Interviewer: A surface that mixes lysines, an arginine and a glutamate with aromatic and aliphatic side chains poses a chemical problem: a binder has to cover the greasy parts without stranding charges. Here that surface belongs to the ribonuclease P protein component of Campylobacter corcagiensis, and the binder is a nanobody, numbered sequentially along its chain.

The target sequence is: MGGLVEFSPVKSQEFSIVYEKAKKWHCDPAVVYYLASSDNKFGVIASKKIGNAVKRNRAKRVVRAAFLELKDRLKPGIYVIITRANINDMEFSSVVKSLKWSFKRLEAEK

The starting nanobody is: EVQLVESGGGLVQAGGSLRLSCVASGITISDDIMAWYRQPPGNERDWVATIYDSNKYYADSVKGRFTVSRDNAKNTLYLQMNSLEPEDTATYYCWDIDDDIWGQGTLVTVSS

The predicted pose of the binder on its target:
Amino acid sequence: MGGLVEFSPVKSQEFSIVYEKAKKWHCDPAVVYYLASSDNKFGVIASKKIGNAVKRNRAKRVVRAAFLELKDRLKPGIYVIITRANINDMEFSSVVKSLKWSFKRLEAEK
Amino acid sequence: EVQLVESGGGLVQAGGSLRLSCVASGITISDDIMAWYRQPPGNERDWVATIYDSNKYYADSVKGRFTVSRDNAKNTLYLQMNSLEPEDTATYYCWDIDDDIWGQGTLVTVSS
């Protein structure tokens, strides 16, 4: 494996475990779930409230890009991020800042 | 204004059934990620179920007994609770995750 941490997709059965056991934090662009684990998993959910499929896919891309900027500073675990409609009105740097703060609050930073 | 109002709680014998309703006003919940939580007396809120689109997720303690659903025409979220047990006694809350709005709760008491 290279020097960068890699995350695999969250599996269907893992969402229930995350909803039940993970710490969660609300921020302007998202609700962030973190569950400590030896496995590195990452998932993004965008509700239909975001908009049509094009807007939902863009919202997911923004969150994935922000996660990629932050992931090497994070503890191992399962991360689920639910996008909120506010993300449509936020600059990328503001999304990154909000997620970084959320990870700090969740004690997910190394 | 914007609110979620739970109803349908009450006293029921073990083995019985109840259907909880969560009626939304001031917002439309048909496209939202919605959840049910419960707070047993003297304890923290525990996750029960989450629904979005066709996806439904349940806590292990309620799988096979509880069903989350919604009626978009009535702007209402439901929790069908079957085979109730005394440990299901709690105040049940609905949560709109997209809008970060909680209801006031409805009390369910299951007697043995």

Designer: Every structure and outcome here comes from prediction, and none from measurement. Each step is compared with the working design, and its mutations carry forward only if it comes out ahead.

Interviewer: What happens with the binder's Tyr52 to Phe and Asp100 to Met?

Designer: Tyr52, in CDR2, rests against the target's Ile45, and Asp100, in CDR3, against its His26. The variant is a far poorer predicted binder, with no reliable placement on the target. Losing the hydroxyl or the carboxylate could matter, but the two cannot be separated.

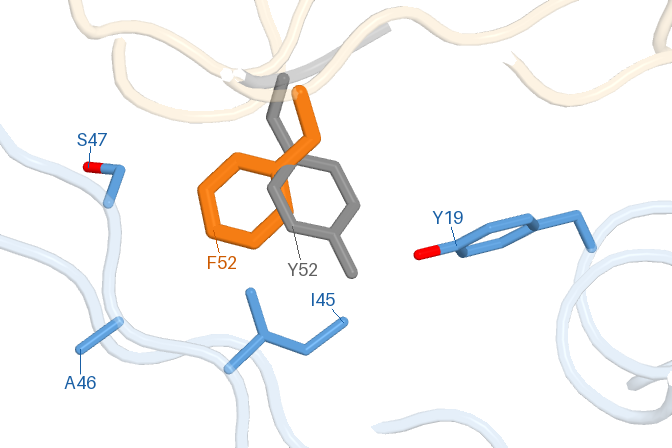
Tyr52 to Phe, laid onto the earlier design's pose near target Tyr19 and Ile45, with the old side chain gray, the new one orange and target residues blue. Throughout, dashed lines are the polar contacts of just the one model drawn; the text goes by what most predictions agree on, which may be fewer bonds.

Interviewer: And Tyr57 to Phe with Ile97 to Glu?

Designer: Tyr57, in CDR2, lies against the target's Phe15 and Tyr19, while Ile97, in CDR3, meets its Val31 and Ile82. This pair comes out behind in the prediction. Phe57 keeps both aromatic partners, Glu97 hydrogen-bonds to target Tyr33, and the binder's framework Tyr37 bonds to target Lys24. However, binder Asp98 loses its backbone hydrogen bond to target Arg84, which may offset those gains.

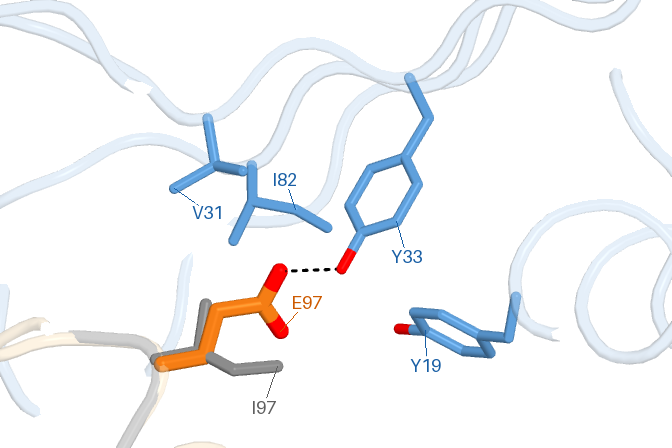
Ile97 to Glu, with target Val31, Tyr33 and Ile82.

Interviewer: What if Tyr57 to Phe comes with Ile33 to Arg?

Designer: The binder's Ile33, in CDR1, touches target Ser47, and Tyr57 has its aromatic partners. Binding is much less likely, by the model, which finds no convincing complex. An arginine near the target's Lys48 and Lys49 might be repelled, though it is not tested alone.

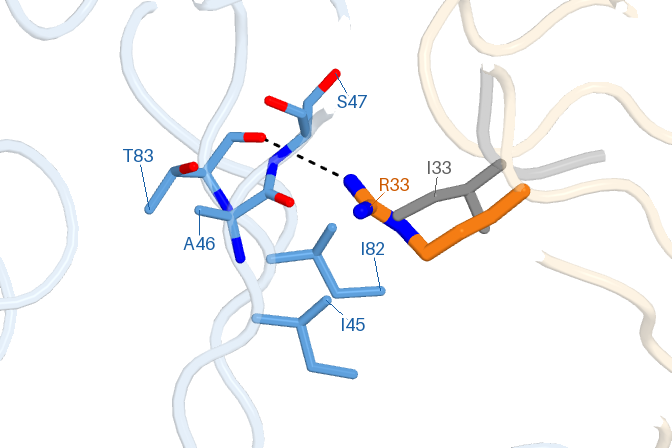
Ile33 to Arg, with target Ile45, Ser47 and Ile82.

Interviewer: How about Trp95 to Val and Asp100 to Ser, both in CDR3?

Designer: Trp95 spans the target's Lys24 and His26, and Asp100 also meets His26. The step is predicted to be strongly deleterious, and the docking becomes uncertain. Valine probably cannot cover what the broad indole ring does, but either mutation could contribute.

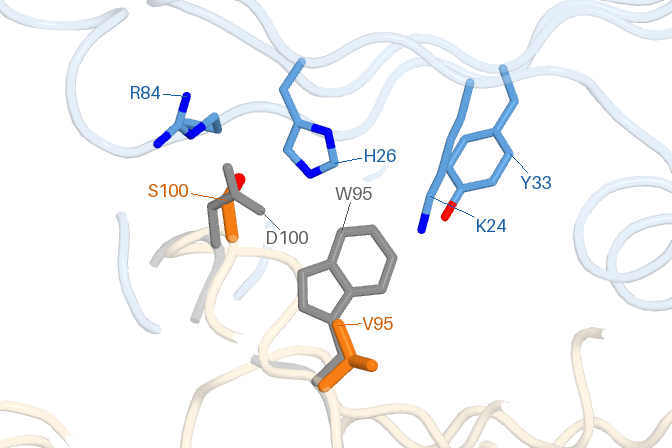
Trp95 to Val and Asp100 to Ser, with target Lys24 and His26.

Interviewer: Take Asp53 to Gly, Ile97 to Leu and Asp100 to Ile together.

Designer: Asp53, in CDR2, forms a salt bridge with target Lys48; Ile97 contacts target Val31 and Ile82, and Asp100 target His26. The variant comes out far behind, without a trustworthy predicted complex. Removing acids opposite a largely basic surface is a plausible cause.

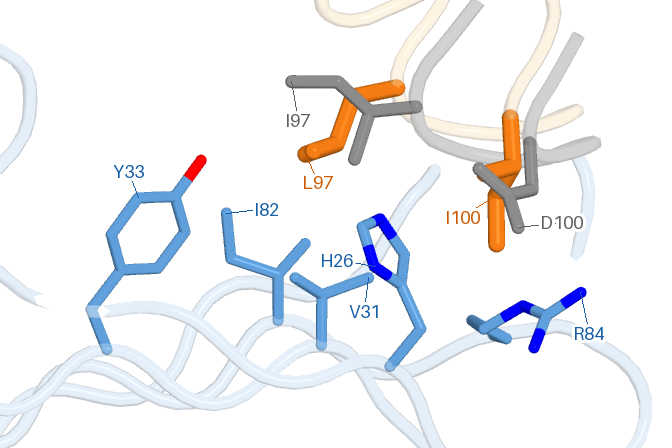
Ile97 to Leu and Asp100 to Ile, with target His26, Val31 and Ile82.

Interviewer: What do Tyr57 to His and Asp98 to Gln do?

Designer: Tyr57 covers target Phe15 and Tyr19. Asp98, in CDR3, hydrogen-bonds to target Ser47, leans on Lys49 and makes the backbone bond to Arg84. The result is a much poorer predicted binder that the model cannot place reliably. Both ends of the interface change at once, so the cause is unclear.

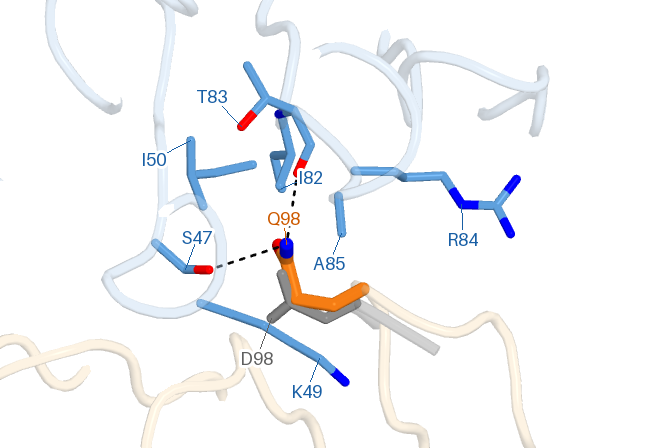
Asp98 to Gln, with target Ser47, Lys49 and Arg84.

Interviewer: Consider Tyr58 to Gln, Ala59 to Arg and Asp100 to Ser.

Designer: In CDR2, Tyr58 only grazes target Ser16 and Ala59 only grazes Glu20; Asp100 sits against target His26. This variant is a better predicted binder and becomes the working design. Arg59 forms a salt bridge with Glu20, and the binder's Asp60 no longer sits unfavorably close to that acid. Ser100 hydrogen-bonds to His26, while Gln58 stays peripheral. Improved charge pairing is a likely reason, though this step cannot divide the credit.

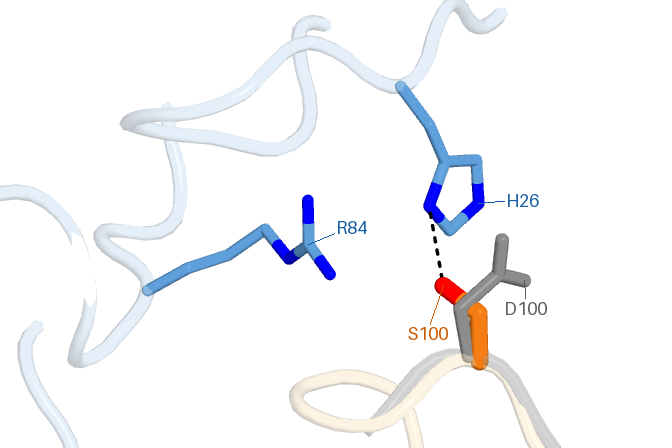
Asp100 to Ser, with target His26 and Arg84.

Interviewer: What about Trp95 to His on its own?

Designer: Trp95 lies across target Lys24 and His26. With histidine, the design is less likely to bind, by the model. The smaller ring just brushes Lys24 and misses His26, and binder Ile97 loses touch with target Ile82. Together with the valine variant, this suggests that the position needs a broad side chain.

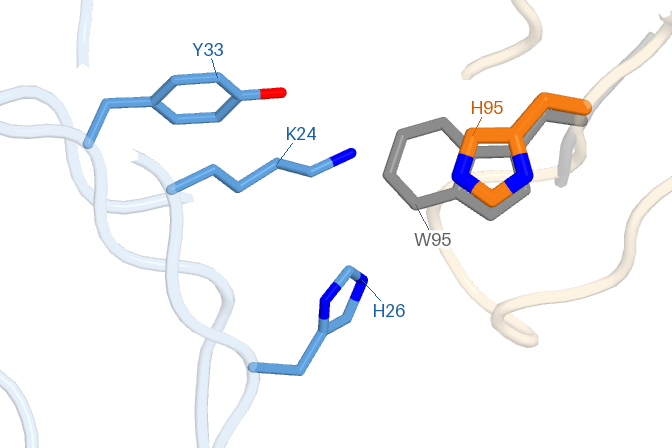
Trp95 to His, with target Lys24, His26 and Tyr33.

Interviewer: And Arg59 to His?

Designer: Arg59 holds the salt bridge to target Glu20. Replacing it is predicted to be strongly deleterious, leaving no dependable binding mode. Histidine is shorter and mostly uncharged at neutral pH, so it presumably cannot sustain that pairing.

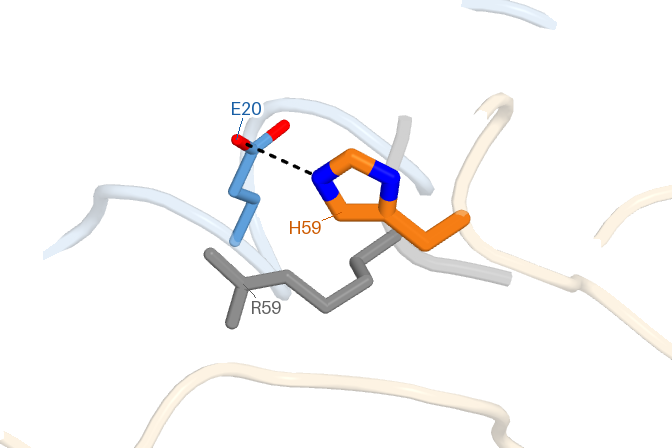
Arg59 to His, with target Glu20.

Interviewer: How does Tyr52 to Arg fare?

Designer: Tyr52 contacts target Ile45. The mutation comes out ahead in the prediction and joins the working design. Arg52 still lies against Ile45, as the hydrocarbon stretch of its side chain allows. No new bond appears, so the contacts do not explain the gain.

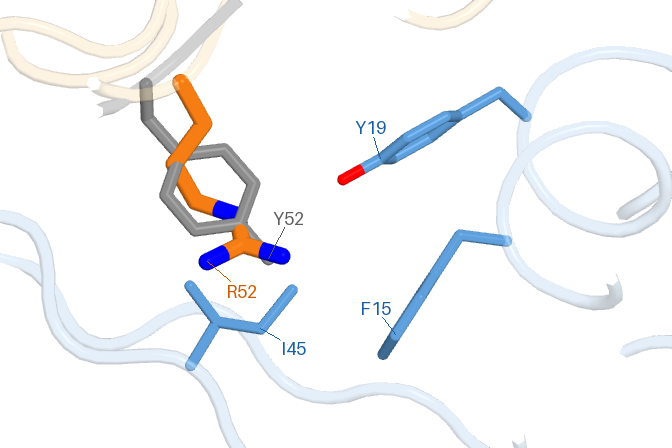
Tyr52 to Arg, with target Phe15, Tyr19 and Ile45.

Interviewer: What comes of Gln58 to Tyr, Ile97 to Met and Asp98 to Ala?

Designer: Gln58 skims target Ser16, Ile97 meets target Ile82, and Asp98 bonds to target Ser47 beside Lys49. The variant is far less likely to bind, by the model, and has no well-defined position. Alanine offers neither a side-chain hydrogen bond nor much surface, which may be part of the trouble.

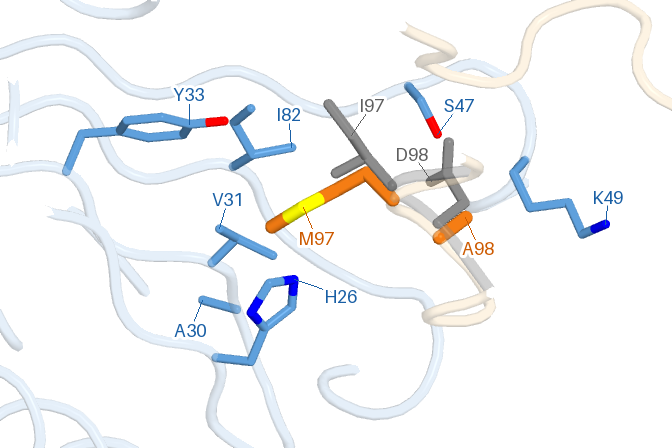
Ile97 to Met and Asp98 to Ala, laid onto the earlier design's pose near target Ser47, Lys49 and Ile82.

Interviewer: Suppose CDR2 takes Thr50 to Gly, Tyr57 to Asn and Arg59 to Tyr.

Designer: Thr50 touches target Tyr19, Tyr57 touches Phe15 and Tyr19, and Arg59 pairs with Glu20. This comes out far behind in the prediction, with no credible docking. The mutations probably strip both nonpolar cover and charge pairing from the same target helix.

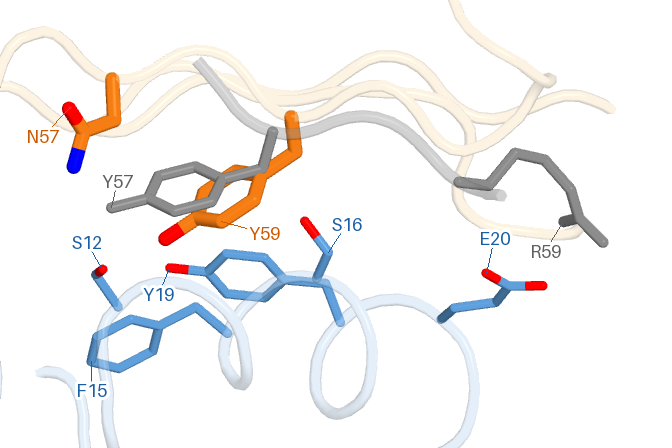
Tyr57 to Asn and Arg59 to Tyr, laid onto the earlier design's pose near target Phe15, Tyr19 and Glu20.

Interviewer: What of Asp53 to Glu with Arg59 to Ile?

Designer: Asp53 rests on target Lys48, and Arg59 bridges to target Glu20. The pair makes a far poorer predicted binder. Glu53 and Ile59 still touch those partners, but the salt bridge is gone, as is a backbone hydrogen bond from binder Asp60 to Glu20. Contact alone seems insufficient for that acid, although Glu53 may share the blame.

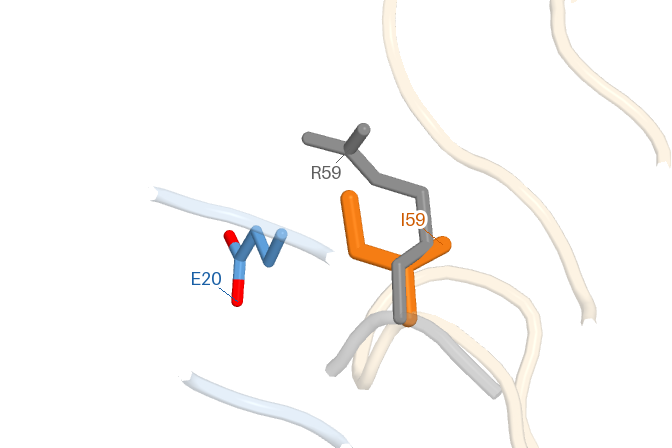
Arg59 to Ile, with target Glu20.

Interviewer: How do Ile97 to Glu and Asp98 to Leu behave together?

Designer: Ile97 contacts target Ile82, while Asp98 bonds to target Ser47 and touches Lys49. The step is predicted to be beneficial, and both mutations enter the working design. Glu97 forms a salt bridge with target Lys24, a backbone hydrogen bond with His26 and a hydrogen bond with Tyr33, and it also touches Val31. Leu98 lies along Lys49 and makes the backbone bond to Arg84. Binder Tyr37 gains a bond to Lys24 as Trp95 leaves that lysine, and binder Ile33 leaves target Ser47.

Glu97 appears in the earlier, unfavorable pairing with Phe57 too, but without the salt bridge or the neighboring bond to Arg84. Its value therefore seems to depend on the residues around it.

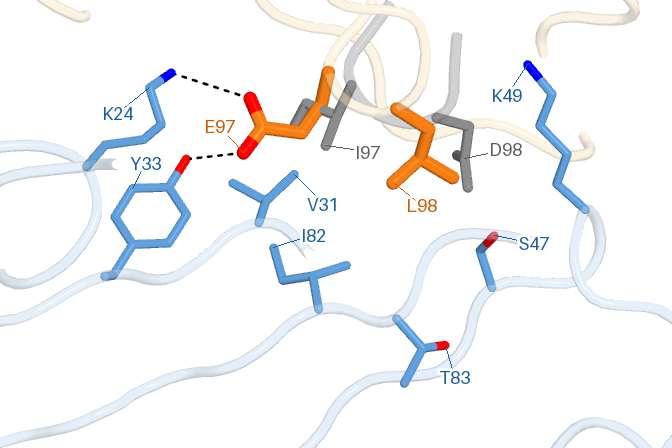
Ile97 to Glu and Asp98 to Leu, with target Lys24, Tyr33, Lys49 and Ile82.

Interviewer: What does Arg59 to Glu do?

Designer: Arg59 is still paired with target Glu20. Reversing its charge makes binding much less likely, by the model. Glu59 puts acid beside acid, and binder Asp60 loses its backbone bond to Glu20. Binder Asp32 gains contact with target Lys49 and Arg52 bonds to target Tyr19, but the repulsion apparently outweighs these gains.

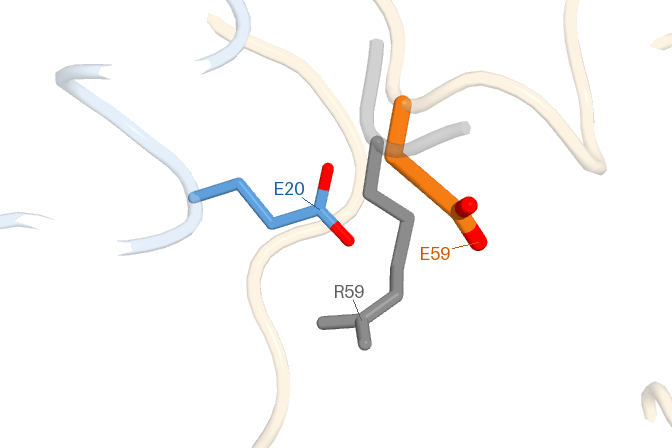
Arg59 to Glu, with target Glu20.

Interviewer: And Arg59 to Asn?

Designer: The same salt bridge to target Glu20 is at stake. Asparagine comes out behind in the prediction, though less severely than glutamate. It touches Glu20 without a charge pair; Asp60 again loses its bond and Asp32 again gains contact with Lys49. The substitutions here are all consistent with a preference for positive charge, but the contacts do not explain why histidine costs more than asparagine.

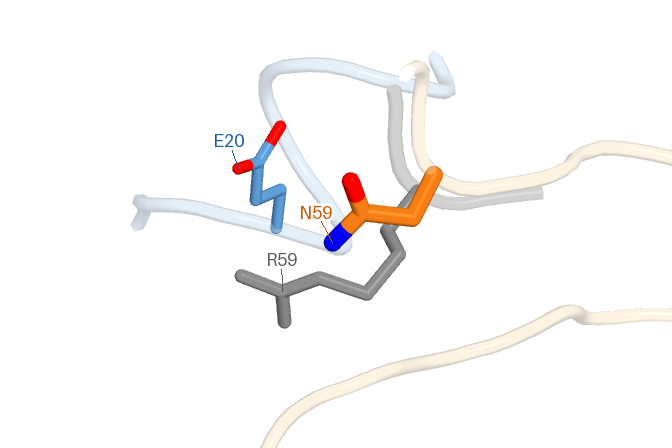
Arg59 to Asn, with target Glu20.

Interviewer: What happens with Ile33 to Pro, Arg52 to His and Tyr57 to His?

Designer: Ile33 now meets target Ile82, Arg52 meets Ile45, and Tyr57 covers Phe15, Ser16 and Tyr19. The combination is predicted to be strongly deleterious, and the model settles on no clear arrangement. Proline may distort the backbone and the histidines may cover less surface, but their effects are entangled.

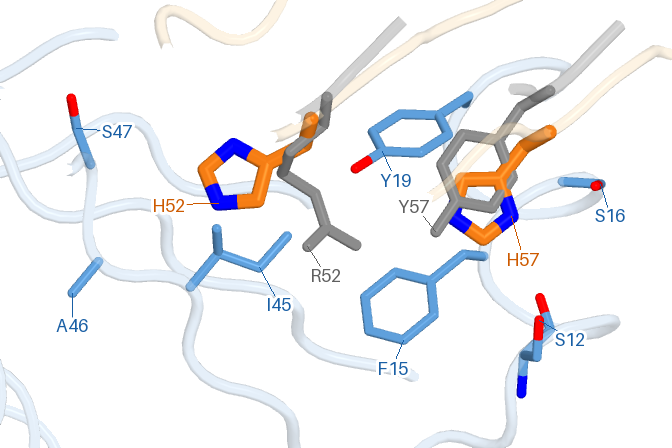
Arg52 to His and Tyr57 to His, with target Phe15, Tyr19 and Ile45.

Interviewer: How about Asp31 to Tyr with Leu98 to Asp?

Designer: Asp31, in CDR1, touches target Lys48 and shares a backbone hydrogen bond with Lys49. Leu98 lies on Lys49 and bonds through the backbone to target Arg84. The variant is a poorer predicted binder. Tyr31 keeps the Lys48 contact, Asp98 recovers its bond to target Ser47, and binder Asp32, Ile33 and Glu97 pick up contacts. Both backbone bonds disappear, however, which may be the greater loss.

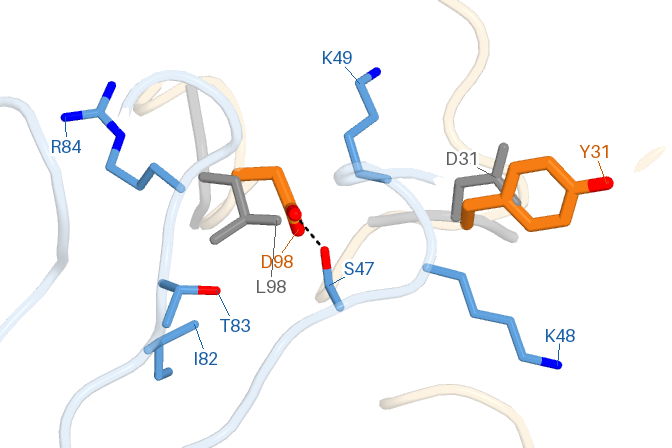
Asp31 to Tyr and Leu98 to Asp, with target Ser47, Lys48, Lys49 and Arg84.

Interviewer: And Tyr57 to Leu?

Designer: Tyr57 spreads over target Phe15, Ser16 and Tyr19. With leucine, the design comes out behind in the prediction, and only the Tyr19 contact survives. The ring's reach probably matters. Phenylalanine keeps the aromatic contacts in one earlier variant, but it always comes with another mutation, so the hydroxyl's role stays open.

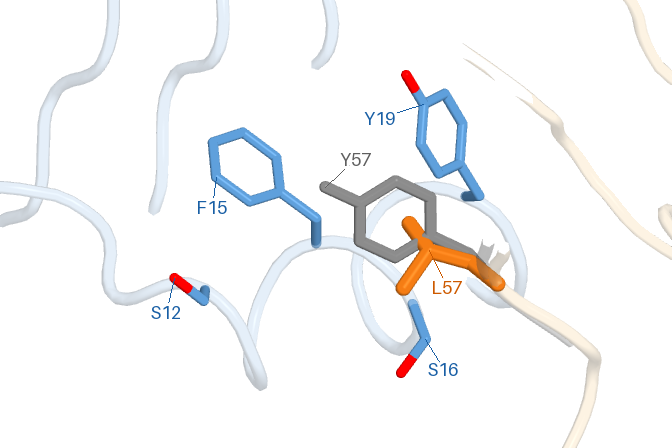
Tyr57 to Leu, with target Phe15, Ser16 and Tyr19.

Interviewer: Which design is best overall?

Designer: The one carrying Tyr52 to Arg, Tyr58 to Gln, Ala59 to Arg, Ile97 to Glu, Asp98 to Leu and Asp100 to Ser. It is a far better predicted binder than the start, with a confidently modelled interface.

Its sequence is: EVQLVESGGGLVQAGGSLRLSCVASGITISDDIMAWYRQPPGNERDWVATIRDSNKYQRDSVKGRFTVSRDNAKNTLYLQMNSLEPEDTATYYCWDELDSIWGQGTLVTVSS

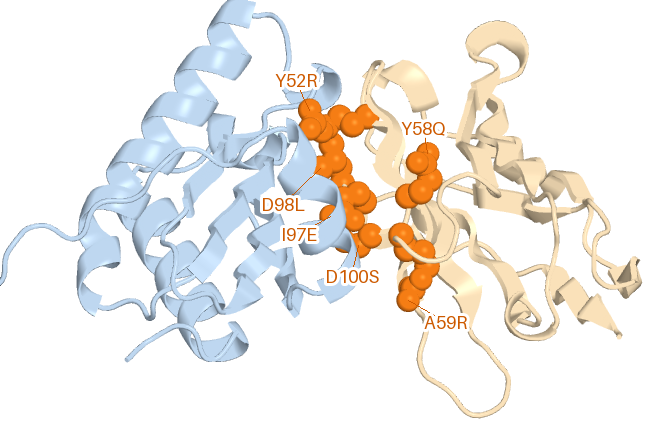
The whole final complex, with the target pale blue, the binder pale orange and side chains that differ from the start as orange spheres.

Interviewer: So what does this target want from a binder?

Designer: Along the target helix bearing Phe15, Tyr19 and Glu20, the predictions favor arginine at binder position 59 to pair with the acid and tyrosine at 57 for broad cover, supported by Trp47 and Thr50. Against target Ile45, they prefer arginine to tyrosine at 52.

On the target's strands, they favor a large ring at binder position 95 and a small hydrogen-bonding residue such as Ser100 beside His26. They also favor Glu97, reaching target Lys24 and Tyr33, in company with Leu98 near Lys49 and Arg84, although the gains at 97, 98 and 100 come only in combinations. The binder's Asp32 and Asp99 supply the acids that pair with Lys49.

The predictions argue against an acidic or neutral replacement for Arg59, against smaller side chains at 57 or 95 and, more tentatively, against changes that give up the backbone hydrogen bonds to target Lys49 and Arg84.